# Fitting a minibinder to a KaiB domain

The site on this KaiB domain-containing protein from Betaproteobacteria poses a mixed chemical problem: exposed hydrophobic side chains lie beside polar and acidic ones. A binder must cover the greasy surface without stranding polar groups away from water or a partner.

Target sequence: MSTRQPVFKFRLYVADDSLNSAQAQANLRALCRDRLPGRHEVEVVDVFVQPQRALSDGVFLTPTLVKLAPLPQQVIVGTLSHTETVLQALGLESPEP

Starting binder, 65 residues: SELYEPVNEEQFRDLIKLHRIIVREFLKAVEEAEDPDDEDFQKFVRAFRKNKKNFKSAVKKFLNQ

All structures and binding outcomes here are computed, not measured. Each round alters the current lead, the best design so far, and its substitutions are carried forward only if the prediction improves.

## The opening loop and the face of helix 1

Problem 1. What happens to affinity when E2→I and D14→N are introduced into the binder?

Solution. Predicted affinity rises. In the binder's opening loop, E2 has no stable partner, whereas I2 rests against target V75. On helix 1, N14 keeps the aspartate's contacts with target A15 and F48 and adds a hydrogen bond to S18. A neutral amide may suit the neighbourhood of the target's acidic D16, though either substitution could be responsible. Both enter the current lead.

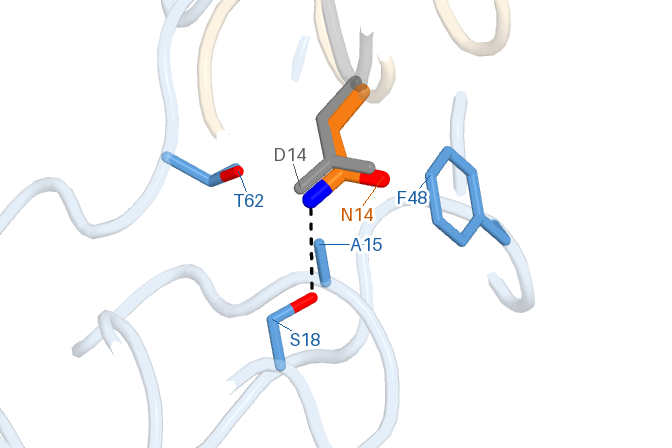
D14→N beside target A15, S18, F48 and T62, with the old side chain gray, the new one orange and target residues blue. Dashes in these pictures mark polar contacts in a single prediction; the text goes by what most predictions agree on, which may be fewer bonds.

Problem 2. Is the Y4→M, N8→T, K17→R variant going to bind the target worse?

Solution. No, it is predicted to bind better. M4 gives up the tyrosine's faint contact with target L61 and V77, and T8 only grazes target N20, to which N8 hydrogen-bonds. R17 retains the lysine's contact with target F48 and adds a salt bridge to D16. Lysine makes that bridge in the starting design, so arginine may simply hold it more reliably. All three substitutions are carried forward.

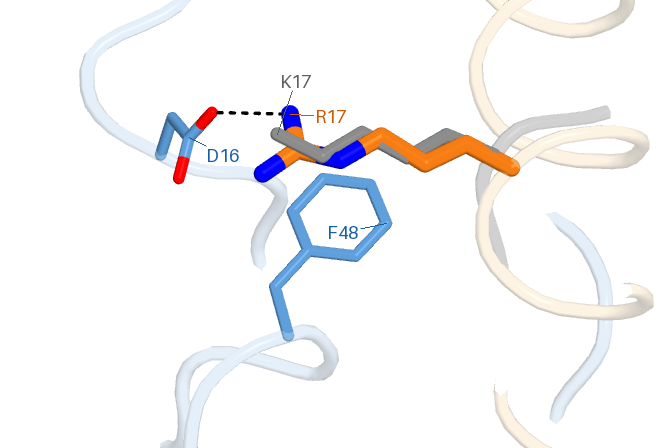
K17→R beside target D16 and F48.

Problem 3. How does binding shift, if at all, with E10→Y, L15→Y and A58→G?

Solution. Modelled binding shifts far downward. Y10 leans on target S18 but lacks the glutamate's hydrogen bonds to S18 and N20. Y15 meets target F60 and L61 as leucine does, but brings a hydroxyl to a greasy patch. On helix 2, G58 loses the alanine's contact with target F60.

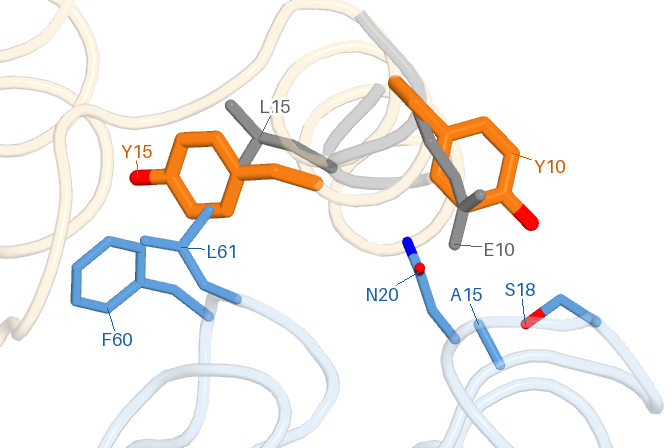
E10→Y and L15→Y beside target S18, N20, F60 and L61.

## The hydrophobic centre and its borders

Problem 4. I21→M with F44→L would impair recognition of the target. True?

Solution. True, recognition is predicted to suffer. M21 still meets target F48 and P51, and L44 still meets target L55. However, binder A47 and N51 lose L55, and binder E25 loses its hydrogen bond to target Q52, suggesting that the helices sit differently.

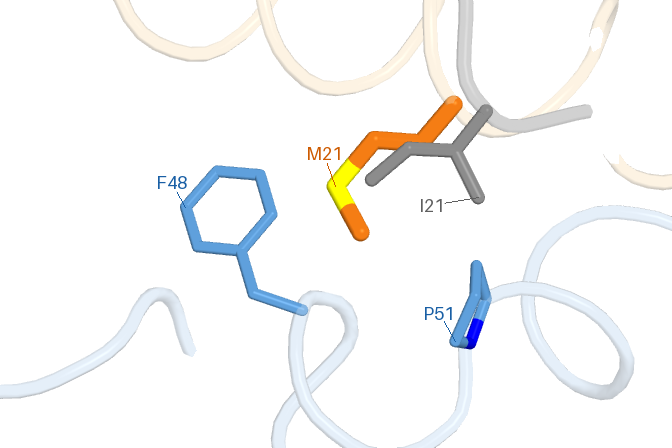
I21→M beside target F48 and P51.

Problem 5. Is binding lost with N14→Y and A47→M?

Solution. Yes, predicted binding declines steeply. In the current lead, N14 nestles against target A15 and F48, and A47 against target L55. Larger side chains may not fit, but the variant cannot be placed reliably, so the cause is uncertain.

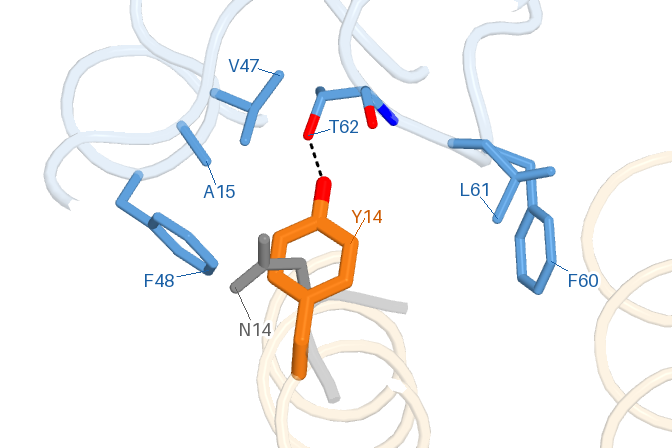
N14→Y near target A15, V47, F48 and F60.

Problem 6. What happens to affinity with R17→K and L18→V?

Solution. Computed affinity falls sharply, and no dependable arrangement emerges. The lead's R17 bridges to target D16, while L18 reaches target V47 and F60. Since earlier designs dock with K17, suspicion falls on valine, which is shorter than leucine and less suited to a helix.

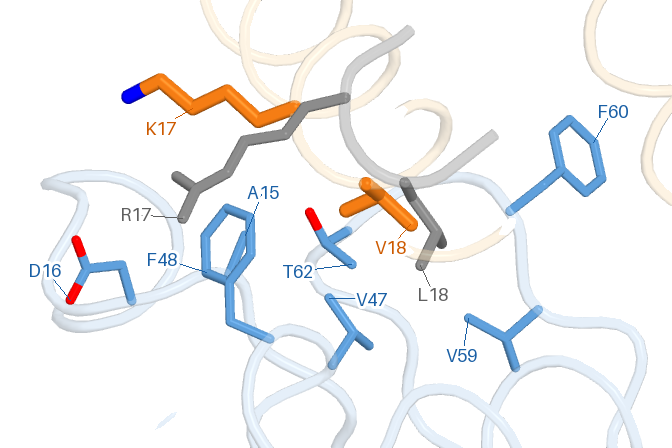
L18→V and R17→K near target D16, V47, F48 and F60.

Problem 7. Will the E10→V, L15→F, F44→V variant bind worse?

Solution. Yes, far worse in the prediction, with its placement unresolved. Valine cannot reproduce E10's hydrogen bonds to target S18 and N20, and offers target L55 less surface than F44 does. F15 may also crowd target F60 and L61, where leucine fits.

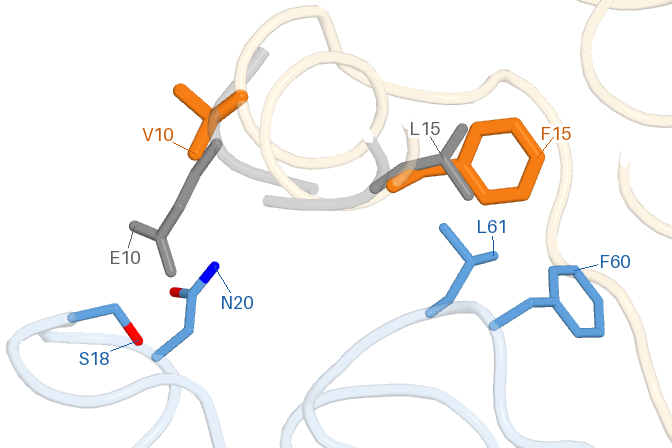
L15→F and E10→V near target S18, N20, F60 and L61.

## The polar edge around target S18 and N20

Problem 8. Can you tell how binding shifts with Q11→T, N14→D and D37→E?

Solution. It is expected to shift downward. Q11 only brushes target L61, T62 and V77, whereas T11 hydrogen-bonds to target N20. Yet D14 keeps target A15 while losing F48, and binder E10 loses its bond to target S18. Loop position 37 makes no lasting contact either way. Restoring negative charge near target D16 may contribute.

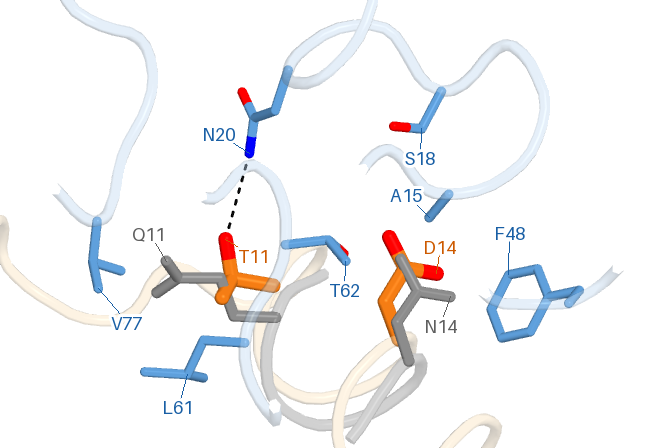
N14→D and Q11→T beside target A15, S18, N20 and F48.

Problem 9. T8→V, Q11→T and E25→Q would impair recognition. True?

Solution. True, modelled recognition weakens. V8 loses the threonine's light touch on target N20, T11 is as loosely engaged as Q11, and Q25 preserves the hydrogen bond to target Q52. Binder E10 loses its bond to target S18, but others form nearby, so the contacts offer no clear explanation.

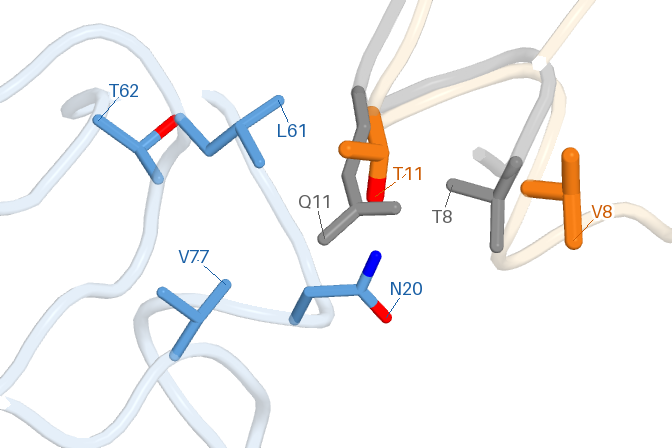
Q11→T and T8→V beside target N20, L61, T62 and V77.

Problem 10. Is binding lost with E10→T and N14→L?

Solution. Yes, computed binding declines greatly. T10 appears too short to reach target S18 and N20 as glutamate does. L14 still contacts target A15 and F48, but sets a nonpolar group beside the polar loop.

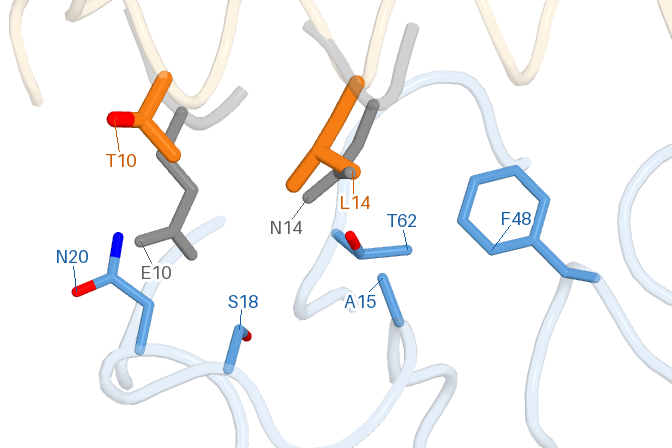
N14→L and E10→T beside target A15, S18, N20 and F48.

Problem 11. What happens to affinity when E10→T, N14→M and R17→I are introduced?

Solution. Predicted affinity falls a long way. T10 merely skims target N20, without the glutamate's hydrogen bonds. M14 and I17 keep target F48, but the former loses target A15 and the latter the salt bridge to D16. Hydrophobic contact seems a poor replacement for polar pairing here.

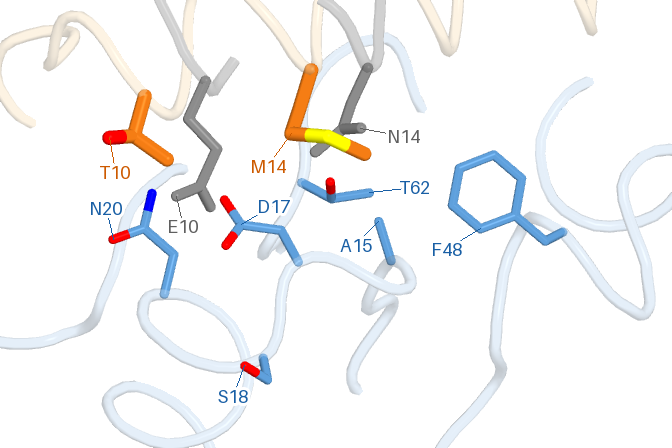
N14→M and E10→T beside target A15, S18, N20 and F48.

## Around target F60 and L61

Problem 12. Is the L15→F, L18→M, N51→D variant going to bind worse?

Solution. Yes, it is predicted to bind much worse. F15 keeps target F60 but loses L61, and M18 keeps target V47 but trades F60 for F48. D51 stays against target L55, now placing a charge beside it. The leucines' shape probably matters as well as their greasiness.

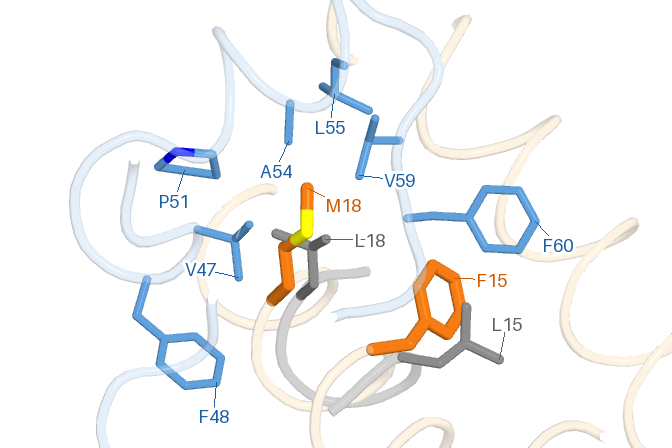
L18→M and L15→F beside target V47, F48 and F60.

Problem 13. How does binding shift, if at all, with Q11→L and R17→T?

Solution. It shifts steeply downward in the model. L11 settles onto target L61, which glutamine only grazes. T17 keeps target F48 but forfeits the salt bridge to D16, and binder N14 leaves target A15 and F48. These losses plausibly outweigh the added packing.

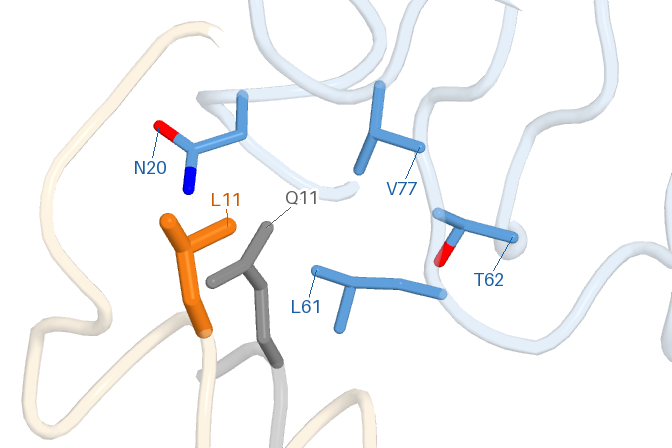
Q11→L beside target N20, L61, T62 and V77.

Problem 14. Q11→S, N14→D and N54→L would impair recognition. True?

Solution. True, predicted recognition is severely impaired. Position 11 remains peripheral, D14 keeps target A15 and F48, and L54 keeps target F60. Binder E10 loses its packing against target N20. Charge at position 14 is again suspect, but these modest changes do not explain so large a drop.

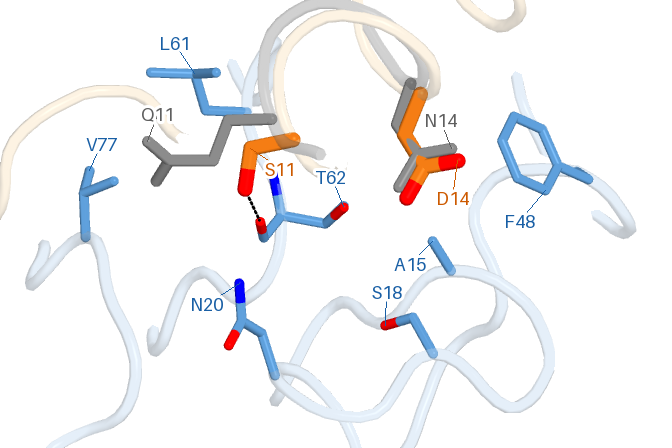
N14→D and Q11→S beside target A15, N20, F48 and L61.

## The target helix bearing P51, Q52 and L55

Problem 15. Is binding lost with I22→Y, F48→I and A58→D in the binder?

Solution. Yes, expected binding declines sharply. Y22 keeps target P51 and L55, adds A54 and F60, and hydrogen-bonds to the target backbone. I48 engages target L55 more fully than the phenylalanine does. However, charged D58 meets target L61 instead of F60, and binder E10 loses target S18 and N20. The bulky tyrosine may tilt the binder away from that edge.

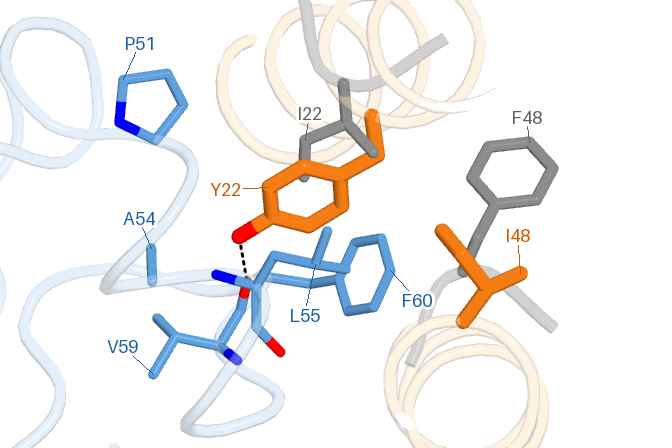
Binder I22→Y and F48→I beside target P51, A54, L55, V59 and F60.

Problem 16. What happens to affinity with E25→Y and N54→Y?

Solution. Computed affinity falls heavily. Y25 lies against target Q52 without the glutamate's hydrogen bond, while Y54 meets target F60 as asparagine does. The missing bond and the extra bulk may both contribute.

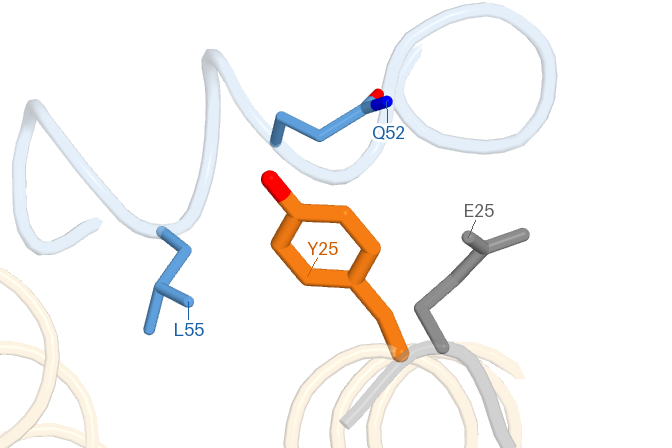
E25→Y beside target Q52 and L55.

Problem 17. Will the I21→Y, F44→A, N51→V variant bind worse?

Solution. Yes, it is modelled as far worse, with no trustworthy binding geometry. The lead's I21 fits against target F48 and P51, while F44 and N51 flank target L55. Tyrosine might overfill the first spot and alanine underfill the second.

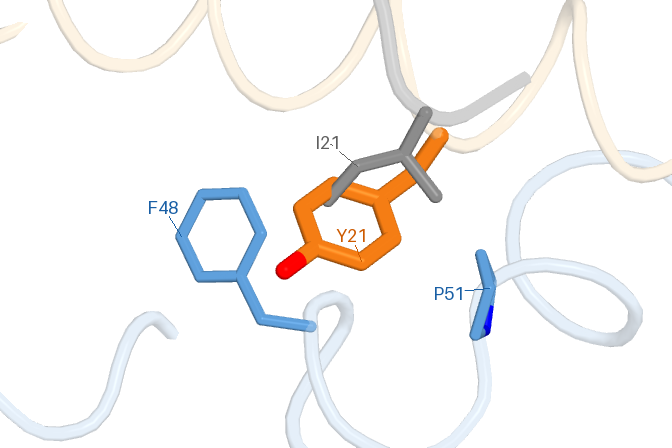
I21→Y near target F48 and P51.

## The whole interface

The best design comes from round 2. It carries E2→I, Y4→M, N8→T, D14→N and K17→R, has a confidently modelled interface, and is predicted to bind far better than the start.

Final sequence: SILMEPVTEEQFRNLIRLHRIIVREFLKAVEEAEDPDDEDFQKFVRAFRKNKKNFKSAVKKFLNQ

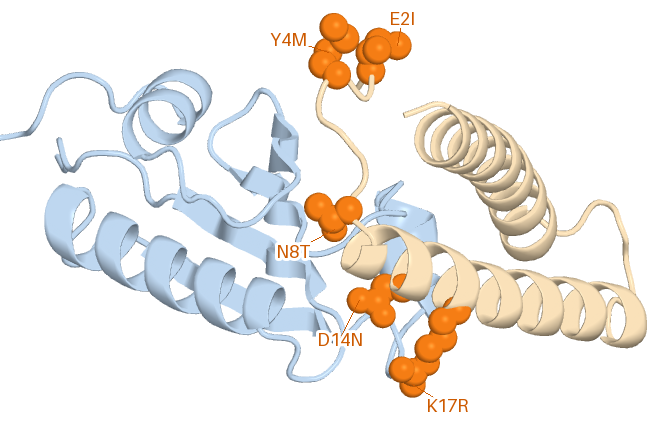
The final complex, with the target pale blue, the binder pale orange and side chains that differ from the start as orange spheres.

The predictions favor a binder with a snug aliphatic centre on helix 1: L15 and L18 over target V47, F60 and L61, and I21 and I22 over target F48, P51 and L55. Helix 2 completes the cover, with aromatic F44, small A47 and neutral N51 at target L55, and N54 and small A58 at target F60.

Around that centre they favor polar partners: glutamate at position 10 for target S18 and N20, neutral asparagine at 14, arginine at 17 for target D16, and a hydrogen-bonding glutamate at 25 for target Q52.

Because the substitutions come in groups, each preference is an inference. Together, the predictions argue against making the polar positions greasy, putting acid at 14 or against the hydrophobic patch, shrinking L18 or F44, and adding aromatic bulk where smaller side chains already fit.